# Side-chain requirements of a nanobody against a bacterial transthyretin-like protein

A loop tryptophan, offering both an aromatic face and a hydrogen-bonding group, distinguished the site studied on this bacterial transthyretin/hydroxyisourate hydrolase domain-containing protein. The strands contributed arginines, histidines and aliphatic residues. All structures and effects reported here were computed from predicted interfaces, and none was measured.

Target sequence: MATISSHVLDAFHGCSASGIRVLCHRLSEDQKSEQVFEVKANEEGRIVEEIDFTSSGENTFELVFFSDEYFREKLGESYAGRQIVPEVVIRLVLPDPEIRYHVPVIIGPHSNTFWWSE

Starting nanobody: EVQLVESGGGLVQPGGSLTLSCAASGSISKILDMAWYRQAPGKKRELVAEILDNGFATYMDSVKGRFTISRDNAKNSVYLQMNSLRAEDTAVYYCAAEGLNSPADNLLHWGQGTLVTVSS

This is the structural model for those sequences.
Amino acid sequence: MATISSHVLDAFHGCSASGIRVLCHRLSEDQKSEQVFEVKANEEGRIVEEIDFTSSGENTFELVFFSDEYFREKLGESYAGRQIVPEVVIRLVLPDPEIRYHVPVIIGPHSNTFWWSE
Amino acid sequence: EVQLVESGGGLVQPGGSLTLSCAASGSISKILDMAWYRQAPGKKRELVAEILDNGFATYMDSVKGRFTISRDNAKNSVYLQMNSLRAEDTAVYYCAAEGLNSPADNLLHWGQGTLVTVSS
């Protein structure tokens, strides 16, 4: 089994993005998606989830970080202005079904950055 | 087995400075995050500062502007420069690190702690 992990940081507040909702789905060749997990990051902004690859070897996944939902909840009435990025979506093609892929994300209201380690 | 060894703790006057150091050794895969936590008597352990492998750092509010975390990836080491120390900074400081091969249910490796006492 492979592991997907992340560490989500809130660059606007300079802290971990505690409780941000993260969804992962697998994409098939016919462009349909199947949800693999949906979790909230812990108090430190971390997720760690084991995933299975299909018997057909489909290895394309998307991580969805619900950043707009997070900032609306955190800022409340102070969260103003138009948002055109409701979530950050990272598409991954994972070649090895037996290792850990770590994908940290830094989010802000108007920007984001991610990188990975394997 | 991964080992974290802290150094640099001690007794210091209010307004003084200390540098804490921590080196990771042993059977180490790539080190992801490194961090300093502290625990004062009767209090919960709290994250003081954290630095990711790309150099991005975060700080608890009460230490912003006074403390600086840095790391040396070639030495698997993390540092905490503590300036303008206050009595409320008195605590045992713990180094923590996450390795890429850390188990899912126990992500952080911990040091044994180093005592910082801020007292006149």
């Amino acid at each position: 089994m492979a592991t997907i992990s992340s560490h989500v940081l809130d660059a606007f507040h300079g802290c971990s993005a505690s409780g941000i909702r993260v969804l992962c789905h697998r994409l098939s060749e016919d462009q349909k998606s199947e949800q693999v997990f949906e979790v909230k990051a812990n108090e430190e902004g971390r997720i760690v989830e084991e995933i299975d690859f299909t018997s057909s070897g489909e290895n394309t996944f998307e991580l969805v970080f619900f950043s707009d939902e997070y900032f609306r909840e955190k800022l409340g009435e102070s969260y103003a202005g138009r948002q055109i990025v409701p979530e950050v979506v990272i598409r991954l093609v994972l070649p090895d079904p037996e290792i850990r892929y770590h994908v940290p994300v830094i989010i802000g209201p108007h920007s984001n950055t991610f990188w990975w380690s394997e | 087995e991964v080992q974290l060894v802290e150094s640099g703790g001690g007794l210091v006057q209010p307004g003084g400075s200390l540098t804490l150091s921590c080196a990771a050794s042993g059977s180490i895969s790539k080190i992801l995050d490194m961090a300093w936590y502290r625990q004062a008597p009767g209090k919960k352990r709290e994250l003081v500062a954290e630095i990711l492998d790309n150099g991005f750092a975060t700080y608890m509010d009460s230490v912003k502007g006074r403390f600086t975390i840095s790391r040396d990836n070639a030495k698997n080491s993390v540092y905490l420069q503590m300036n303008s120390l206050r009595a409320e900074d008195t605590a045992v400081y713990y180094c923590a690190a996450e390795g890429l091969n850390s188990p899912a249910d126990n992500l952080l490796h911990w040091g044994q702690g180093t005592l910082v006492t801020v007292s006149s």

Numbering is sequential along each chain and follows no antibody scheme. Each step mutated the parent sequence, meaning the best nanobody up to that point.

## The arginines and the hydrophobic patch

The first step, E98->P in CDR3, was predicted to be very harmful. The glutamate had formed salt bridges with target R46 and R100, and the variant could not be placed reliably. Proline removed the charge and constrained the backbone, either of which may have mattered.

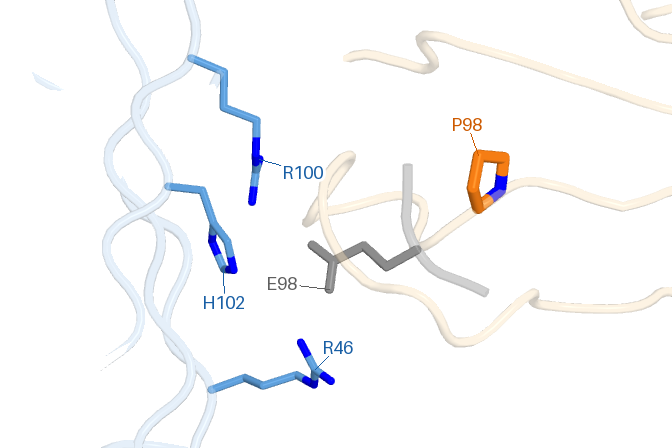
E98->P is shown near target R46, R100 and H102, with the old side chain gray, the new one orange and target residues blue. The close-ups each come from a single predicted structure, whose polar contacts are dashed; the text follows the consensus of the predictions, so the two can differ.

K30->H/F56->I was also predicted to do great harm. In the parent, K30 of CDR1 hydrogen-bonded to target S117, while F56 of CDR2 rested against target L9, A11 and I106. No convincing complex remained. Isoleucine may have covered that hydrophobic patch poorly, although the mutations were not separated.

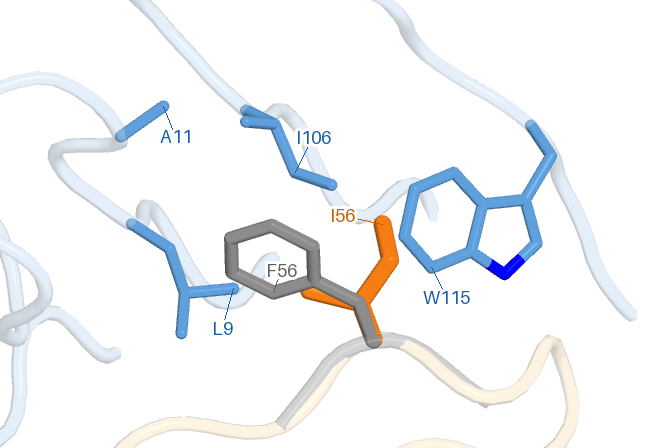
F56->I is overlaid on the parent pose beside target L9, A11 and I106.

Severe harm was predicted for E50->N/L52->N/G99->E. Binder E50 had paired with target R46, L52 had lain against target L9 and W115, and the G99 backbone had hydrogen-bonded to target R100. The variant's position was uncertain, perhaps because CDR2 lost both a charge and a nonpolar side chain.

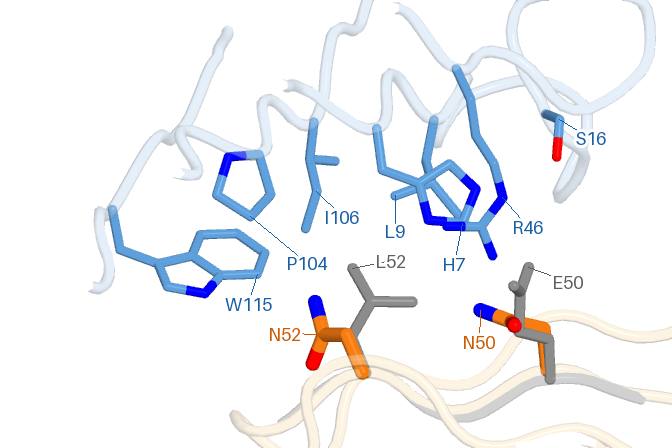
E50->N/L52->N is superimposed on the parent pose near target L9, R46 and W115.

Y59->L/L107->S was predicted to be strongly harmful and left no dependable binding geometry. Binder Y59 had only grazed target G14, whereas L107 in CDR3 had leaned on target V48. A small polar serine would suit that valine poorly, but a structural role for the tyrosine remained possible.

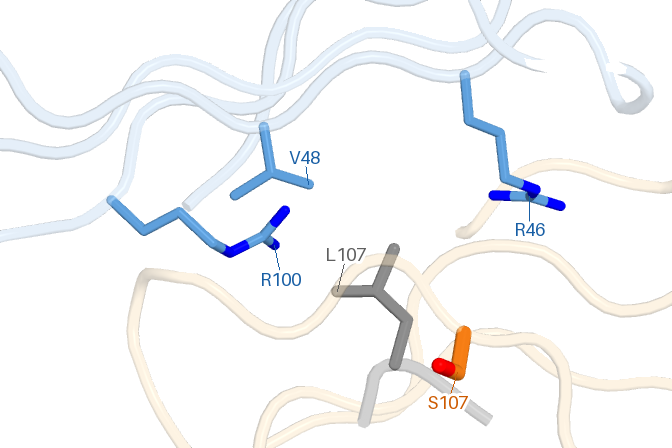
L107->S appears with target R46, V48 and R100.

The charge reversal E50->K was predicted to be very harmful. It put a positive side chain where glutamate had bridged to target R46, so repulsion plausibly explained why the model settled on no clear arrangement.

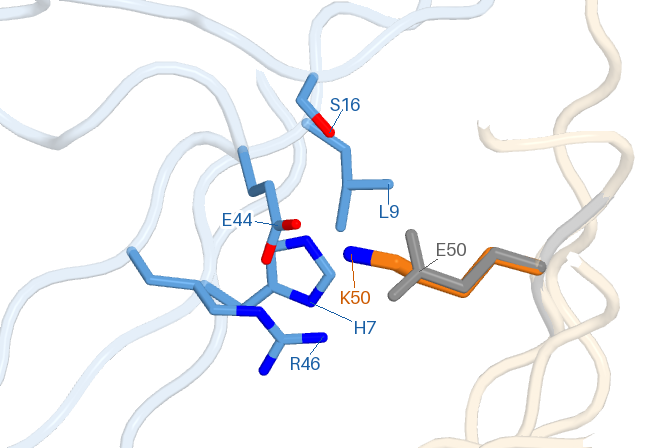
E50->K is laid onto the parent pose near target H7, S16 and R46.

## Around the tryptophan loop

For K30->R/D53->E/G99->A, the prediction was harmful, though less so than in the preceding steps. The original residues had hydrogen-bonded to target S117, W115 and R100, respectively. Each replacement kept its charge state but added bulk, and without a trustworthy complex the cause could not be located.

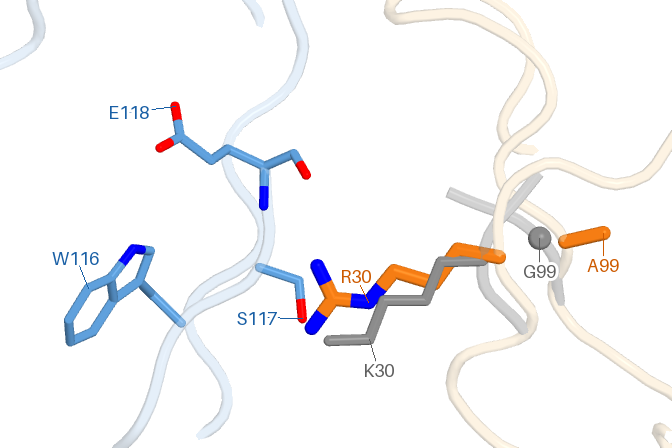
K30->R/G99->A is overlaid on the parent pose beside target W116, S117 and E118.

L32->Q/D33->E/L52->Y was predicted to be highly harmful. Binder L32 had contacted target H102, D33 had engaged target H7 and R46, and L52 had touched target L9 and W115. The variant had no reliable placement, possibly because longer side chains crowded this surface.

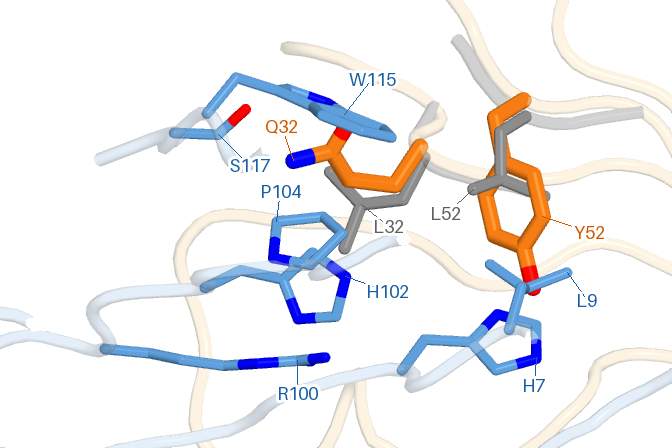
L32->Q/L52->Y is superimposed on the parent pose near target L9, H102 and W115.

Great harm was likewise predicted for D53->S/F56->P. The parent's hydrogen bond from D53 to target W115 and the packing of F56 on the hydrophobic patch gave way to an unresolved complex. Besides removing an aromatic ring, proline may have distorted CDR2.

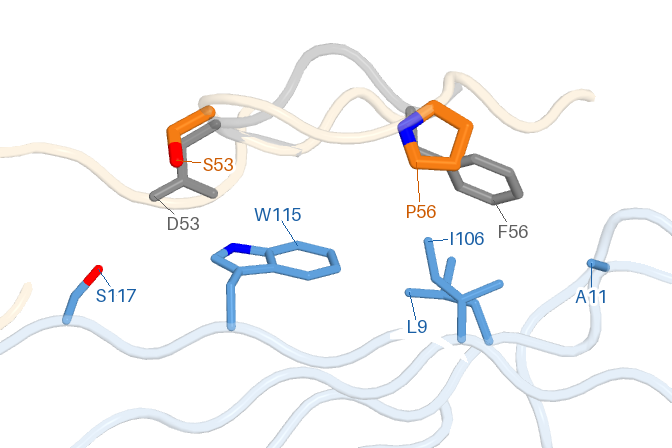
D53->S/F56->P is laid onto the parent pose near target L9, I106 and W115.

Alone, D53->E was predicted to be harmless, with no real gain. Glutamate kept the hydrogen bond to target W115, packed against that residue and also bonded to target S117. Either acid apparently fitted, suggesting that the earlier triple mutant suffered from its other changes or their combination. The parent sequence retained aspartate.

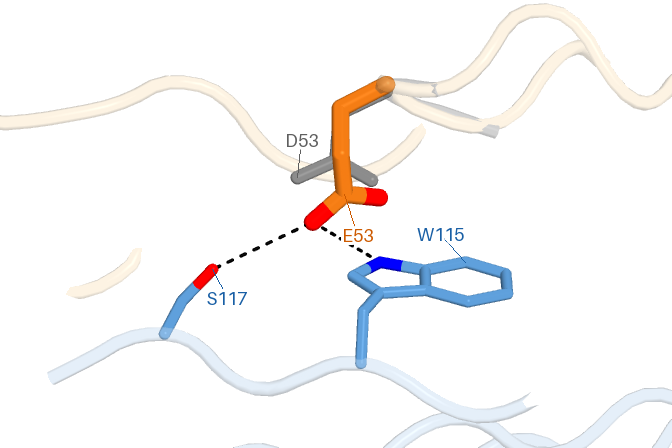
D53->E is shown with target W115 and S117.

S29->G in CDR1 was predicted to be very harmful. Serine had made no persistent target contact, so contacts did not explain the result or the variant's uncertain placement. Glycine may have loosened the loop.

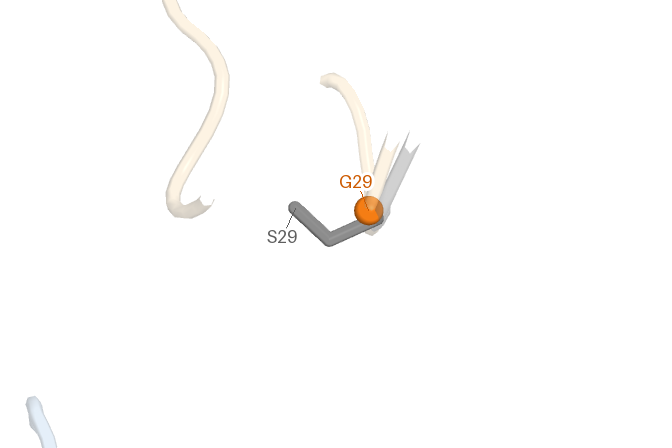
S29->G is overlaid on the parent pose, with no target residue close enough to draw.

## The strand surface and its margins

E98->D/A104->P was predicted to be helpful and became the parent sequence. The shorter acid kept the salt bridges to target R46 and R100, while binder position 104 exchanged contact with target V48 for target E50. Elsewhere, binder Y37 and T58 gained packing on target E44 and L9, respectively, and binder E50 gained a hydrogen bond to target H7. Binder K30 lost its bond to target S117, and L100 its contacts with target R100. The interface seemed to have shifted, and neither mutation could be credited alone.

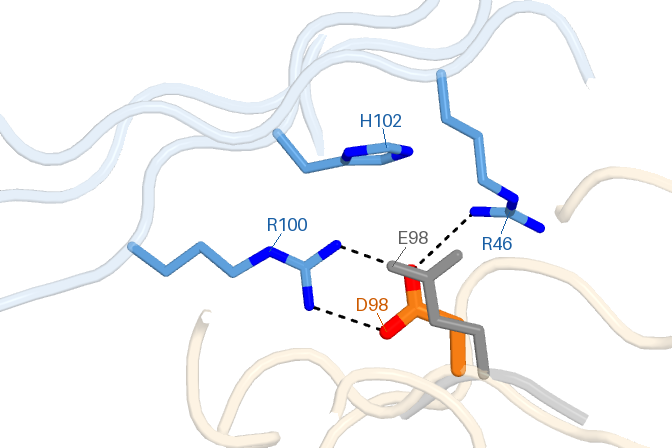
E98->D appears beside target R46, R100 and H102.

The prediction for D33->T was also helpful, and it was carried forward. Threonine gave up the salt bridge to target R46 but kept the hydrogen bond to target H7 and added packing against it. With binder D98 still pairing with that arginine, a close fit to the histidine may have been worth more than another charge.

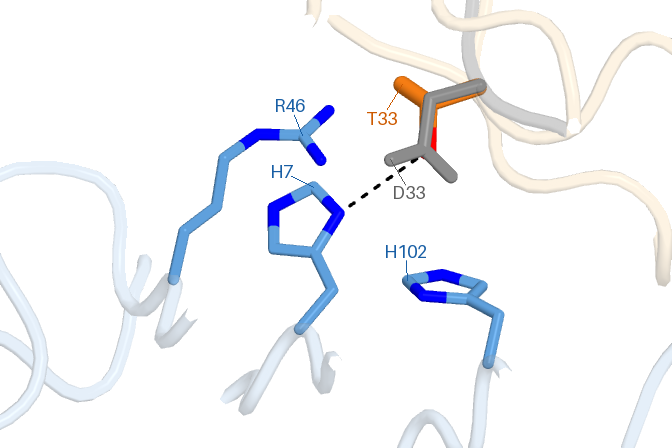
D33->T is shown with target H7, R46 and H102.

T58->H/Y59->S/L100->N was predicted to be strongly harmful. Histidine kept threonine's contacts with target L9 and C15 but lost G14, which binder position 59 still only brushed. Binder L100 had by then regained packing on target R100; asparagine lost it, while bonding to the backbone of target E118. Binder K30, T33 and E50 also lost interactions, suggesting a wider disturbance that the new bond did not offset.

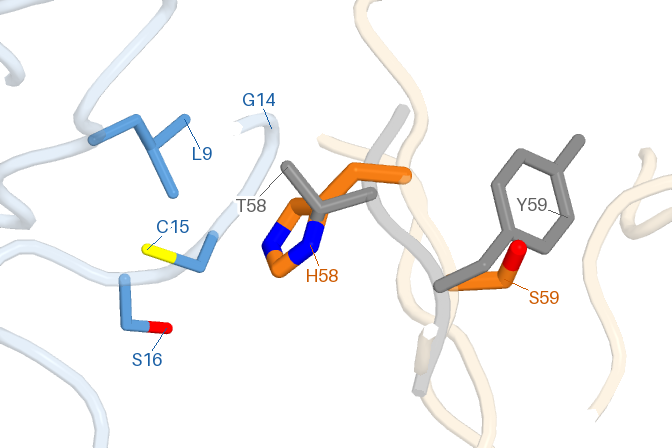
T58->H/Y59->S appears near target L9, G14, C15 and S16.

Severe harm was predicted for T58->A/S102->N, which yielded no credible complex. Binder T58 had nestled against target L9, G14 and C15, whereas S102 had scarcely reached target R100. Shrinking the threonine was the likelier cause, although it was not tested alone.

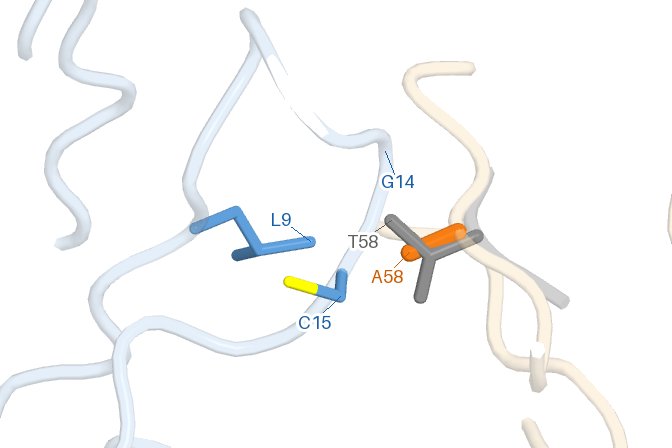
T58->A is shown beside target L9, G14 and C15.

## The aliphatic contacts of CDR3

N54->Q/L100->I/L107->I was predicted to be helpful, and all three mutations entered the parent sequence. Binder positions 54 and 107 still lay against target W115 and V48, respectively. Binder I100 kept leucine's contacts with target R100 and E118 and added S117. Isoleucine branches closer to the backbone than leucine, which may have improved the fit of CDR3.

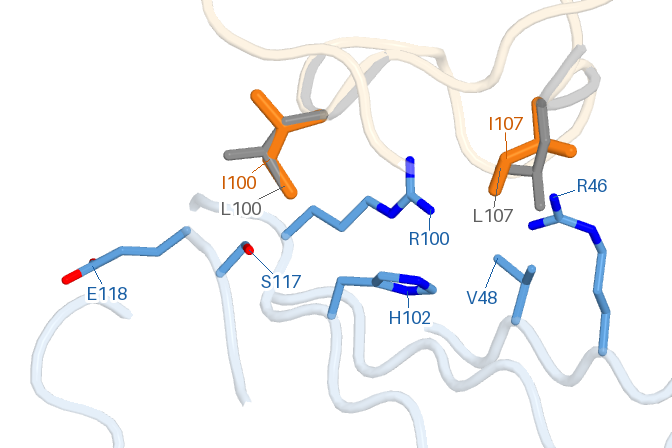
L100->I/L107->I appears with target V48, R100, S117 and E118.

D53->E/D98->E/I100->L was predicted to be very harmful. Binder position 53 switched its hydrogen bond from target W115 to S117, position 100 stopped packing against target R100, and P104 lost target E50. The salt bridges from position 98 persisted, so charge pairing alone appeared insufficient. D53->E had been harmless in the starting sequence, but its share here was unknown.

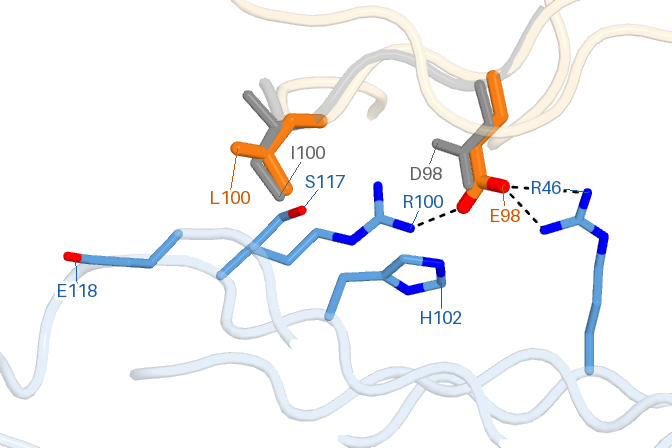
D98->E/I100->L is shown near target R46, R100, S117 and E118.

The reversion I107->L was predicted to be harmful. Both isomers touched target V48, but with leucine, binder L47 lost contact with target E44 and I100 with target S117. This isolated a preference for isoleucine, perhaps through its effect on how the nanobody was seated.

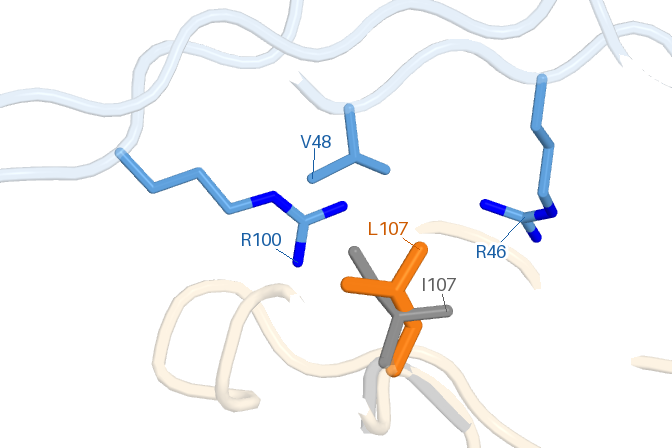
I107->L appears beside target R46, V48 and R100.

## The interface as a whole

The best design carried D33->T/N54->Q/E98->D/L100->I/A104->P/L107->I. Its interface was modelled with confidence and predicted to be far better than the starting one.

Final nanobody: EVQLVESGGGLVQPGGSLTLSCAASGSISKILTMAWYRQAPGKKRELVAEILDQGFATYMDSVKGRFTISRDNAKNSVYLQMNSLRAEDTAVYYCAADGINSPPDNILHWGQGTLVTVSS

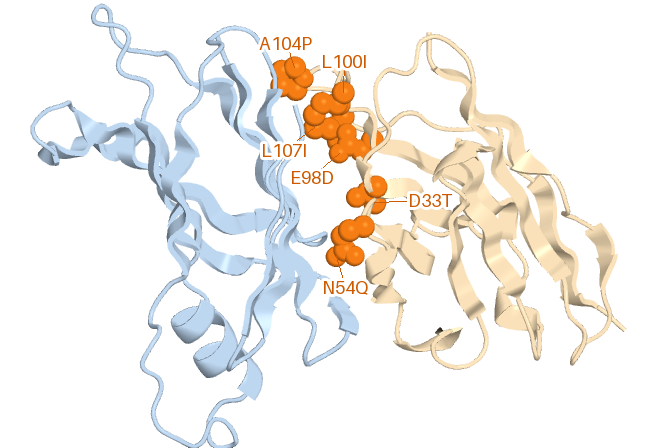
The final complex is shown with the target pale blue, the binder pale orange and the side chains that differ from the start as orange spheres.

The predictions favored a binder with an acid at position 98 facing target R46 and R100, aspartate in the best design, together with T33 and E50 to hydrogen-bond to target H7. Nonpolar L52 and F56, supported by T58, covered the patch around target L9, while binder K30, D53 and Q54 engaged the loop bearing target W115 and S117. In CDR3, the favored set was I100 against target R100, S117 and E118, P104 against target E50, and I107 against target V48.

Single mutations argued against proline at binder position 98, lysine at 50, glycine at 29 and leucine at 107. Less directly, the predictions disfavored combinations that replaced L52, F56 or T58, or put polar residues at 100 or 107. Even chemically conservative replacements changed the predicted outcome, which suggested that this site was sensitive to side-chain shape as well as charge.